# Designing a nanobody against a bacterial helix-turn-helix protein

The target was a bacterial helix-turn-helix type 11 domain-containing protein.

Target sequence: MELESSEKSSEKIQSLMRRNPLATIQEMATDLGVSTRAIEKQIAKLKEAGQITRIGPDKGGHWKVMASPKKI

Starting nanobody, numbered sequentially along the chain: QVQLQESGGGLEQPGGSLRLSCATSGVIFRSVNIGWYRQAPGKQRELVATFLISGGILYADFVEGRFTISRDNAKNTVYLQMNGLRPEDTAVYYCHALEQSGGYSGSKTYWGQGTQVTVSS

Predicted starting complex, target first:
């Protein structure tokens, strides 16, 4: 199942990362009802836009959602 | 072969304290992210506190210094000391271990059975 729209999927992924900074690709895909490939594409987009970042290594690190919506 | 067994939940008054324990087997602490999540009625499961493989500890913002995660490597046990309890802390608390083999796309997740924490006036 593909994502409905880029903006809604982006917000849902960020909300999920805030409550679960250890979320795996599979957990995100299951929660949003989409493929793991769709999640990977959205993550790449969010990283490129500076809206999320990975703290620490990919293995053993965690997600951080940047405060870009309000730009504090 | 990984087993996580929580204990220590119960009923407390606002401002009270509880200490949760998670007995583990088959877990090498420096090889996993290990810690605590909670799920309140009608809400999604959320991180409370976790030790990270990368080192250090991650606390959710809502903890606000009230909870402390700790561990005893000799006993293979992880603890959550909960102080200043509030009604909104009412939830099932789960022990959680995350083993990652290939970054964030390869992983194996383990959950305990959960222990109920209820905070009421």
């Amino acid at each position: 199942m593909e994502l409905e729209s880029s903006e809604k999927s982006s917000e849902k992924i960020q909300s999920l990362m805030r409550r679960n900074p250890l979320a795996t690709i599979q957990e995100m895909a299951t929660d949003l009802g989409v493929s793991t490939r769709a999640i990977e594409k959205q993550i790449a987009k969010l990283k490129e836009a500076g809206q999320i970042t990975r703290i620490g290594p990919d293995k053993g690190g965690h997600w951080k959602v940047m405060a870009s919506p309000k730009k504090i | 072969q990984v087993q996580l067994q929580e204990s220590g939940g119960g009923l407390e008054q606002p401002g009270g304290s509880l200490r949760l324990s998670c007995a583990t087997s088959g877990v090498i602490f420096r090889s996993v992210n290990i810690g605590w999540y909670r799920q309140a009625p009608g809400k999604q499961r959320e991180l409370v506190a976790t030790f990270l493989i990368s080192g250090g500890i991650l606390y959710a913002d809502f903890v606000e210094g009230r909870f402390t995660i700790s561990r005893d490597n000799a006993k293979n046990t992880v603890y959550l000391q909960m102080n200043g309890l509030r009604p909104e802390d009412t939830a099932v608390y789960y022990c959680h271990a995350l083993e990652q083999s290939g970054g964030y796309s390869g992983s194996k997740t383990y959950w305990g059975q959960g222990t109920q924490v209820t905070v009421s006036s």

All structures and binding effects here were computed estimates that would need experimental confirmation.

## 1. Leucine 98 to tyrosine

Leu98, in the binder's CDR3 loop, rested against target Leu22 and Thr24. Checked in silico, tyrosine looked like a downgrade from the baseline, the best design so far. The mutant had no reliable docking position, perhaps because the larger, rigid ring did not fit the space leucine had filled. Leucine stayed.

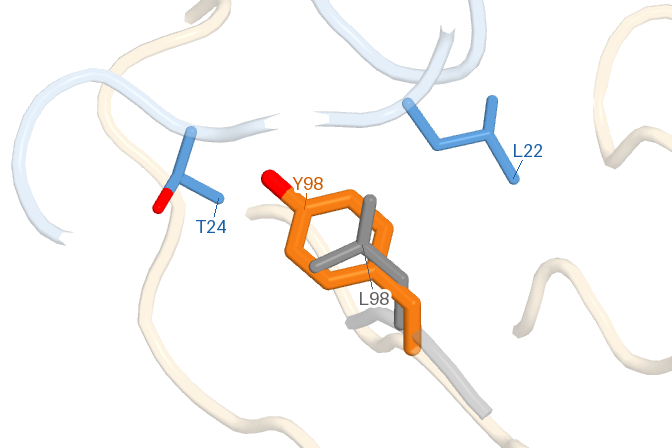
Leucine 98 to tyrosine beside target Leu22 and Thr24, with the old side chain gray, the new one orange and target residues blue. Only one of the repeated predictions is pictured each time, with dashes for its possible hydrogen bonds; the text follows the consensus of the predictions, so the two can differ.

## 2. Serine 54 to valine, serine 101 to lysine

Ser54 in CDR2 lay against target Pro57, while Ser101 in CDR3 grazed target Lys59. The pair had essentially no effect on predicted binding. Val54 also reached target Gly60, but the added contact brought no evident benefit, and Lys101 remained peripheral. Neither change was kept.

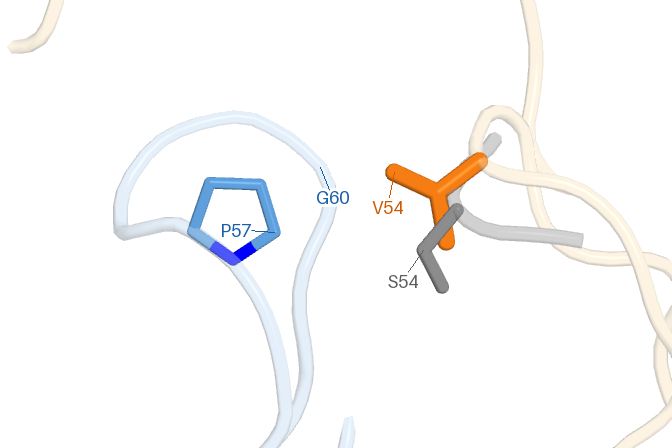
Serine 54 to valine, with target Pro57 and Gly60.

## 3. Threonine 50 to leucine, serine 101 to valine

Thr50 in CDR2 contacted target Leu22, and Ser101 brushed target Lys59. The computed takeaway was that binding deteriorated, so the baseline stood. No dependable complex emerged. Leucine ordinarily suits a nonpolar neighbor, but its extra length may have crowded Leu22; an effect of Val101 could not be excluded.

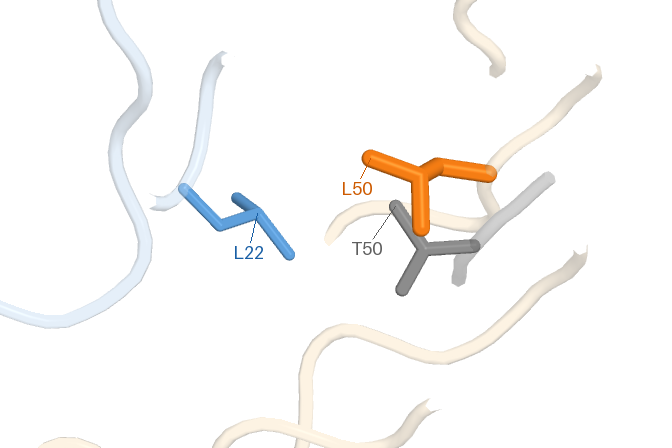
Threonine 50 to leucine, with target Leu22.

## 4. Asparagine 33 to tyrosine, threonine 50 to lysine, serine 101 to glutamine

Asn33 in CDR1 and Thr50 both touched target Leu22, with Ser101 at the margin near target Lys59. This variant was predicted to bind the target far worse and was dropped. Its placement was uncertain. Burying lysine's charge against a leucine would be costly, although the three changes could not be separated.

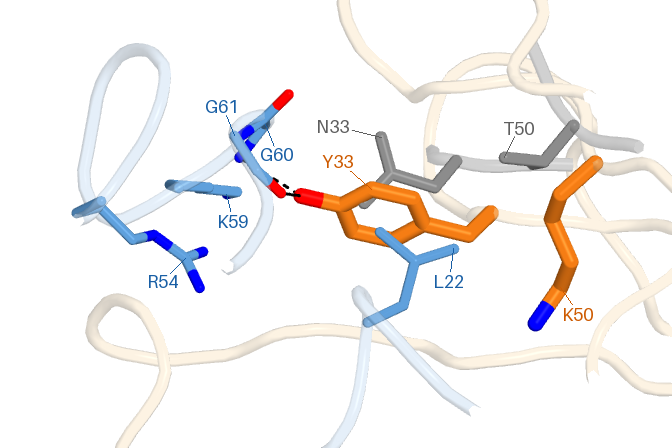
Asparagine 33 to tyrosine and threonine 50 to lysine, with target Leu22, Arg54 and Lys59 to Gly61.

## 5. Leucine 98 to tyrosine, serine 107 to valine

Leu98 contacted target Leu22 and Thr24, and Ser107 in CDR3 also leaned on Thr24. In silico, the combination looked like a downgrade and was discarded. Again the binder could not be placed with confidence. Tyr98 alone had behaved similarly, so Val107 evidently offered no rescue.

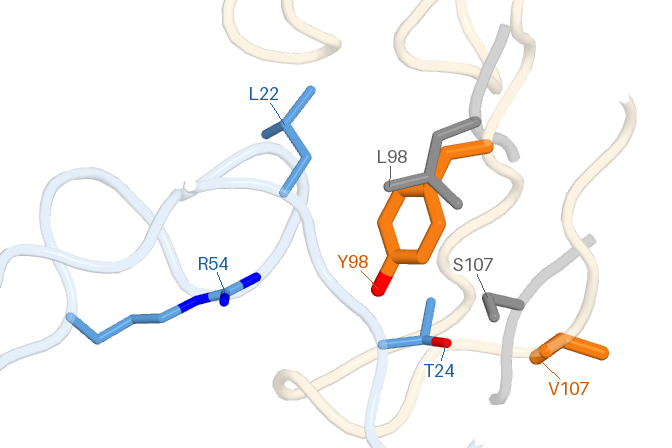
Leucine 98 to tyrosine and serine 107 to valine, with target Leu22, Thr24 and Arg54.

## 6. Leucine 58 to glycine, serine 101 to arginine, serine 107 to arginine

Leu58 in CDR2 covered target Pro21 and His62, Ser101 skimmed target Lys59, and Ser107 met target Thr24. The changes greatly weakened predicted binding and were rejected. No convincing binding mode remained. Glycine removed a nonpolar side chain, while the arginines added bulk and positive charge, in one case near Lys59. Any of these might have contributed.

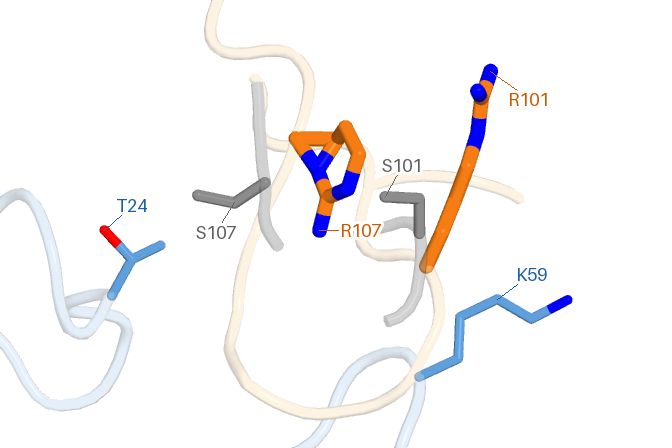
Serine 107 to arginine and serine 101 to arginine, with target Thr24 and Lys59.

## 7. Asparagine 33 to tyrosine, serine 54 to methionine

Asn33 touched target Leu22, and Ser54 touched target Pro57. The modelled takeaway was that binding improved, and this mutant became the baseline.

Tyr33 retained Leu22, lay across target Gly60 and Gly61, and hydrogen-bonded to their backbone. Glycines leave the main chain exposed, which suits a flat ring tipped with a hydroxyl. Met54 contacted Pro57 and Gly60, and binder Gln100 now rested on target Lys59. Because Val54 had made the same contacts as Met54 without evident gain, tyrosine was the likelier contributor, though it was not tested alone. Its presence in mutant 4 showed how a poor combination can conceal a promising change.

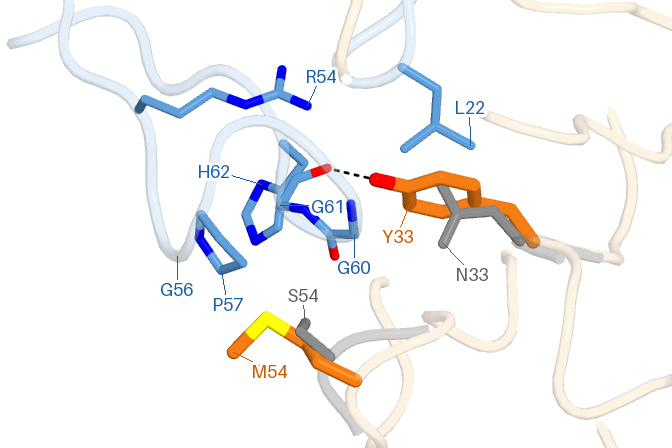
Asparagine 33 to tyrosine and serine 54 to methionine, with target Leu22, Pro57, Gly60 and Gly61 among the residues drawn.

## 8. Leucine 52 to arginine, leucine 58 to methionine

Both CDR2 leucines contacted target His62, and Leu58 also met target Pro21. The variant was expected to bind far worse, so both leucines stayed. It yielded no trustworthy complex. Methionine preserved nonpolar character, making the charged arginine the more obvious suspect.

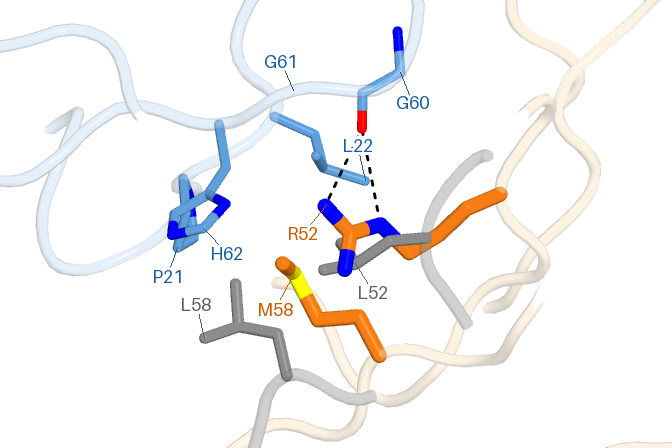
Leucine 58 to methionine and leucine 52 to arginine, with target Pro21, Leu22, Gly60, Gly61 and His62.

## 9. Leucine 52 to arginine

This mutant changed only Leu52, the neighbor of target His62. Checked computationally, it looked like a large downgrade and was set aside. Docking was again unreliable. Arginine alone was therefore sufficient to explain the preceding result, possibly because its long, positive side chain fitted poorly beside a target loop that already carried Lys59.

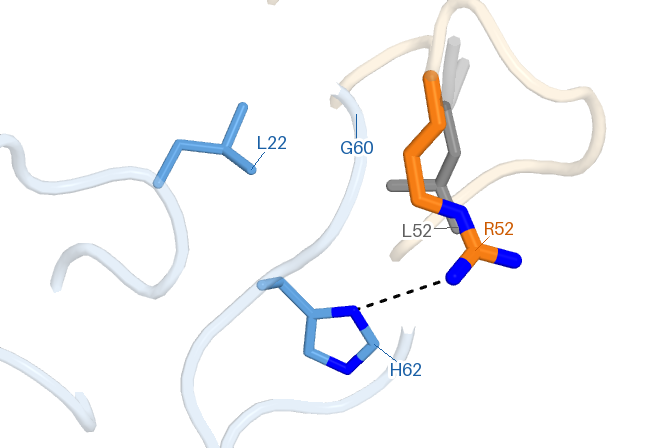
Leucine 52 to arginine, with target Leu22, Gly60 and His62.

## 10. Methionine 54 to glutamine, leucine 58 to glutamine, serine 105 to asparagine

Met54 lay on target Pro57 and Gly60, Leu58 lay on target Pro21 and His62, and Ser105 in CDR3 just reached target Ile25. The changes sharply weakened computed binding, and none was retained.

Gln54 kept methionine's contacts, and Asn105 only grazed target Ile25 and Glu40. Gln58 hydrogen-bonded to His62 but gave up the packing on it and Pro21. Exchanging nonpolar contact for a hydrogen bond that water could equally supply was the most plausible cost.

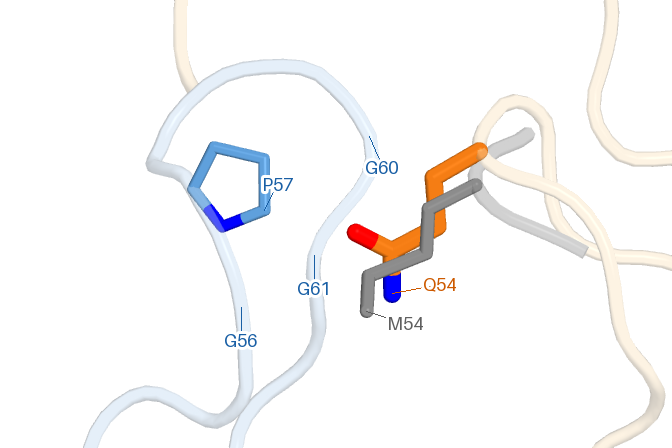
Methionine 54 to glutamine, with target Gly56, Pro57, Gly60 and Gly61.

## 11. Isoleucine 53 to leucine, serine 105 to lysine, threonine 109 to asparagine

Ile53 in CDR2 touched target Gly60. In CDR3, Ser105 brushed target Ile25, and Thr109 hydrogen-bonded to target Glu27. The takeaway from modelling was improved binding, and all three changes entered the baseline.

Lys105 formed a salt bridge with target Glu40 and backbone-to-backbone hydrogen bonds with target Ile25 and Gln26. Leu53 contacted target Lys59 as well as Gly60, and Asn109 preserved the Glu27 bond. Elsewhere, binder Gln100 gained a hydrogen bond to the backbone of target Asp58 and binder Ser107 gained one to target Thr24, while Met54 lost its contacts. Firmer anchoring of CDR3 may have explained the gain, but no single change could be credited.

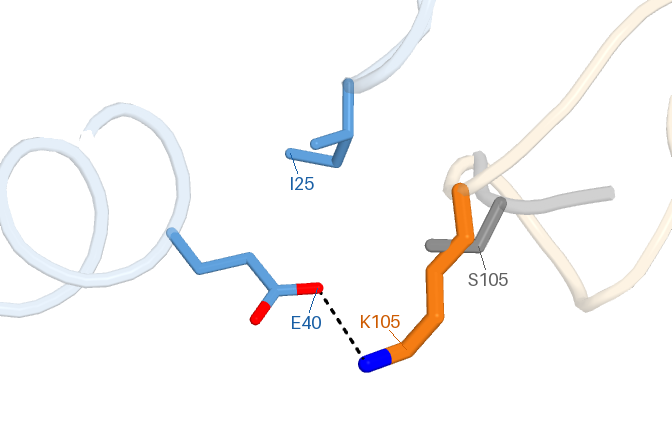
Serine 105 to lysine, with target Ile25 and Glu40.

## 12. Threonine 50 to asparagine, leucine 98 to proline, asparagine 109 to leucine

Thr50 and Leu98 both contacted target Leu22, and Asn109 hydrogen-bonded to target Glu27. This variant bound the target far worse in the predictions and was abandoned. No credible arrangement was found. Proline could have distorted the base of CDR3, Asn50 brought a more polar group to Leu22, and a leucine side chain could not hydrogen-bond to Glu27.

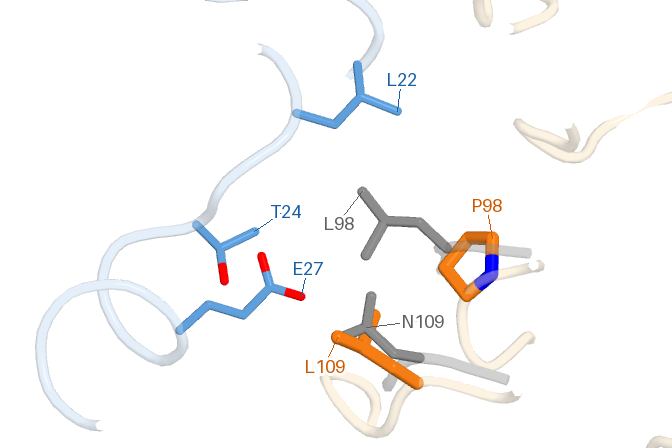
Leucine 98 to proline and asparagine 109 to leucine, laid onto the earlier design's pose, with target Leu22, Thr24 and Glu27.

## 13. Serine 107 to glycine

Ser107 rested on target Thr24 and hydrogen-bonded to it. In silico, glycine looked like an upgrade, and it was carried forward. Gly107 made only glancing contact with target Thr24 and Gln26, so the contacts did not explain the gain. Glycine may have relieved crowding or allowed a more favorable backbone turn, consistent with the lack of benefit in mutants carrying valine or arginine here.

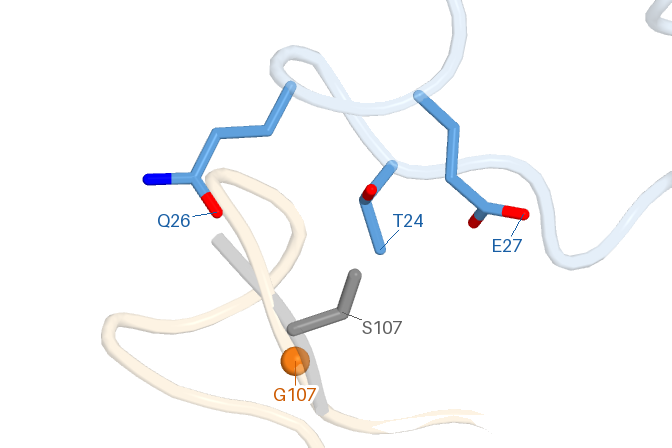
Serine 107 to glycine, with target Thr24, Gln26 and Glu27.

## 14. Tyrosine 33 to tryptophan, glycine 106 to glutamate

Tyr33 contacted target Leu22, Gly60 and Gly61 and hydrogen-bonded to the glycines' backbone. Gly106 in CDR3 skimmed target Thr24 and Gln26. The pair severely weakened predicted binding and was not kept. The complex became poorly defined. Tryptophan was bulkier and lacked the hydroxyl, while glutamate added charge and restricted the loop; either could have been responsible.

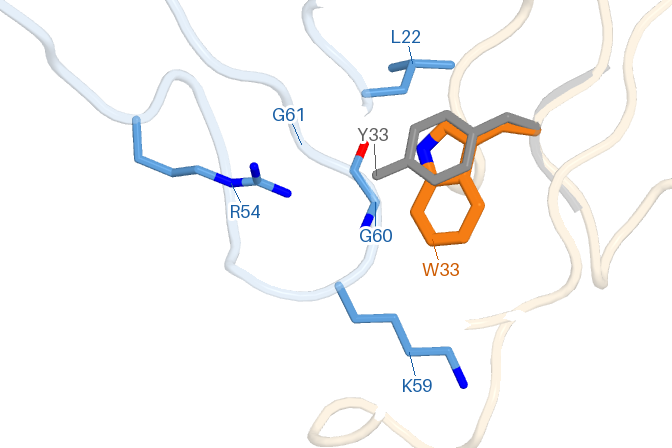
Tyrosine 33 to tryptophan, laid onto the earlier design's pose, with target Leu22, Arg54 and Lys59 to Gly61.

## 15. Phenylalanine 29 to leucine, glutamine 100 to glutamate, glycine 103 to serine

Phe29 in CDR1 had no consistent target contact. Gln100 lay against target Lys59 and hydrogen-bonded to the backbone of target Asp58 and Gly60, while Gly103 in CDR3 grazed Asp58 and Lys59. The computed takeaway was that binding deteriorated, leaving the baseline in place.

Glu100 gained a salt bridge with target Arg54 and kept the Lys59 and Gly60 contacts, but lost the Asp58 bond. Unlike glutamine, a charged glutamate side chain cannot donate a hydrogen bond. Ser103 pressed on Asp58 and Lys59, Leu29 still made no steady contact, and binder Tyr33 lost its packing on target Gly61. The salt bridge apparently did not repay the combined disturbance.

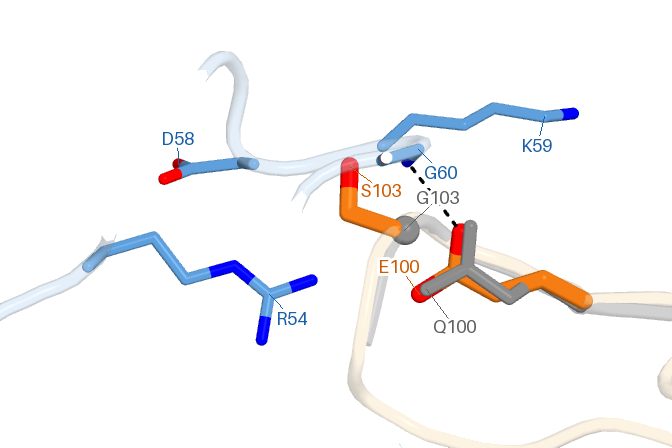
Glutamine 100 to glutamate and glycine 103 to serine, with target Arg54, Asp58, Lys59 and Gly60.

## 16. Tyrosine 33 to phenylalanine, tyrosine 104 to arginine

Tyr33 bridged target Leu22, Gly60 and Gly61. Tyr104 in CDR3 nestled among target Ile25, Arg54, Asp58 and Trp63, with a backbone-to-backbone hydrogen bond to Ile25. The variant was predicted to bind far worse and was rejected.

The binder shifted on the target. Phe33 still touched Leu22 and Gly60 but made no hydrogen bonds. Arg104 lost tyrosine's contacts, instead forming a salt bridge with target Glu40 and a backbone bond with target Gln26. Binder Thr50, Leu53 and Gln100 also lost contacts. Both tyrosines probably helped hold the orientation, although their contributions were not separated.

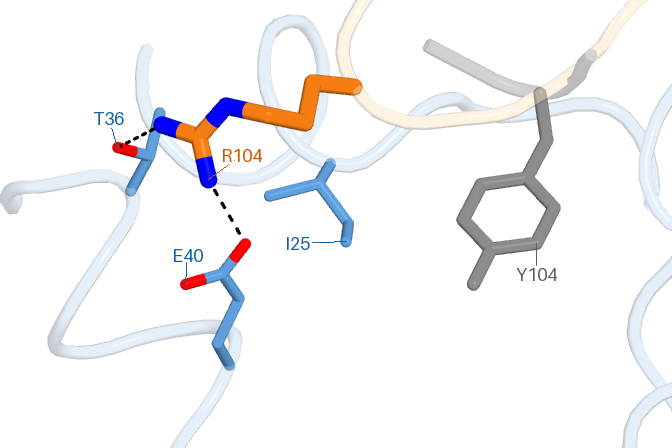
Tyrosine 104 to arginine, with the old binder laid onto the new pose, beside target Ile25, Thr36 and Glu40.

## 17. Leucine 52 to asparagine, glycine 106 to serine

Leu52 touched target His62, and Gly106 lay lightly against target Thr24 and Gln26. Checked in silico, the pair looked like a wash, so the baseline remained. Asn52 lost His62 and only brushed target Gly60, while Ser106 settled against Gln26. The effects may have been small or may have cancelled.

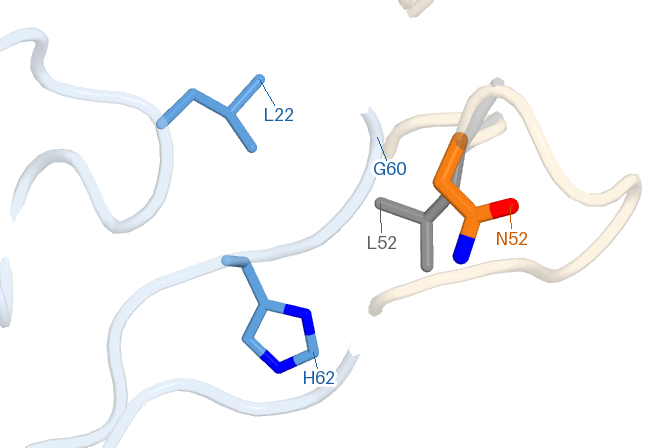
Leucine 52 to asparagine, with target Leu22, Gly60 and His62.

## 18. Leucine 52 to isoleucine

Leu52, resting on target His62, was changed alone. Isoleucine had no appreciable effect on predicted binding and was not adopted. It too lost His62 and merely grazed target Gly60. That packing thus seemed dispensable, and arginine's penalty probably arose from its length or charge.

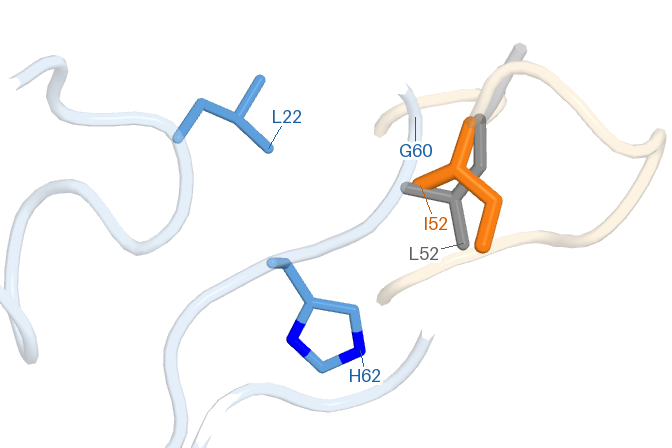
Leucine 52 to isoleucine, with target Leu22, Gly60 and His62.

## What the predictions favored

The best design was mutant 13, which carried Tyr33, Leu53, Met54, Lys105, Gly107 and Asn109. It had a confidently modelled interface and was predicted to bind far better than the starting nanobody.

Final sequence: QVQLQESGGGLEQPGGSLRLSCATSGVIFRSVYIGWYRQAPGKQRELVATFLLMGGILYADFVEGRFTISRDNAKNTVYLQMNGLRPEDTAVYYCHALEQSGGYKGGKNYWGQGTQVTVSS

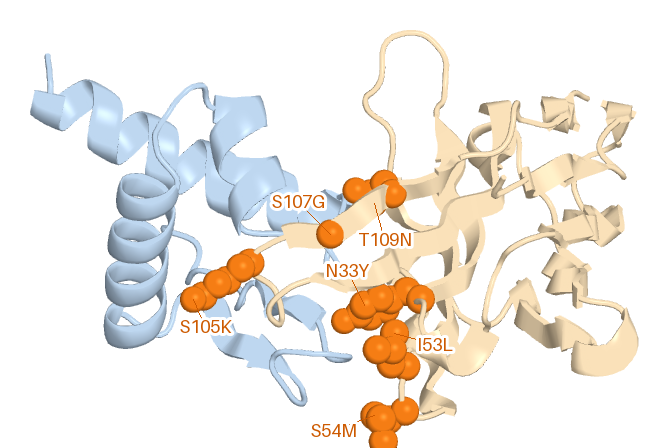
The final complex, with the target pale blue, the binder pale orange and the side chains that differ from the start as orange spheres.

The predictions favored a tyrosine at binder position 33, spanning target Leu22 and the exposed backbone of Gly60 and Gly61, and another at 104, against target Ile25, Arg54, Asp58 and Trp63. They also favored a neutral amide at 100 for the target's Asp58 to Gly60 backbone, leucine at 58 against target Pro21 and His62, and compact threonine at 50 beside Leu22. Framework residues Tyr37, Gln44, Glu46 and Leu47 held target Arg19 to Pro21 in both the starting and final models, but were never varied.

In CDR3, the preferred arrangement had glycine at 107, a hydrogen-bonding side chain at 109 for target Glu27, and lysine at 105. That lysine's backbone bonds to target Ile25 and Gln26 persisted in the final model, whereas its Glu40 salt bridge was not evident. In CDR2, Leu53 covered target Lys59 and Gly60, and position 52 accepted medium-sized, uncharged residues.

The clearest changes to avoid, each tested alone, were arginine at 52 and tyrosine at 98. Combined changes also argued against enlarging position 50, replacing either Tyr33 or Tyr104, or trading established packing and backbone hydrogen bonds for a new salt bridge.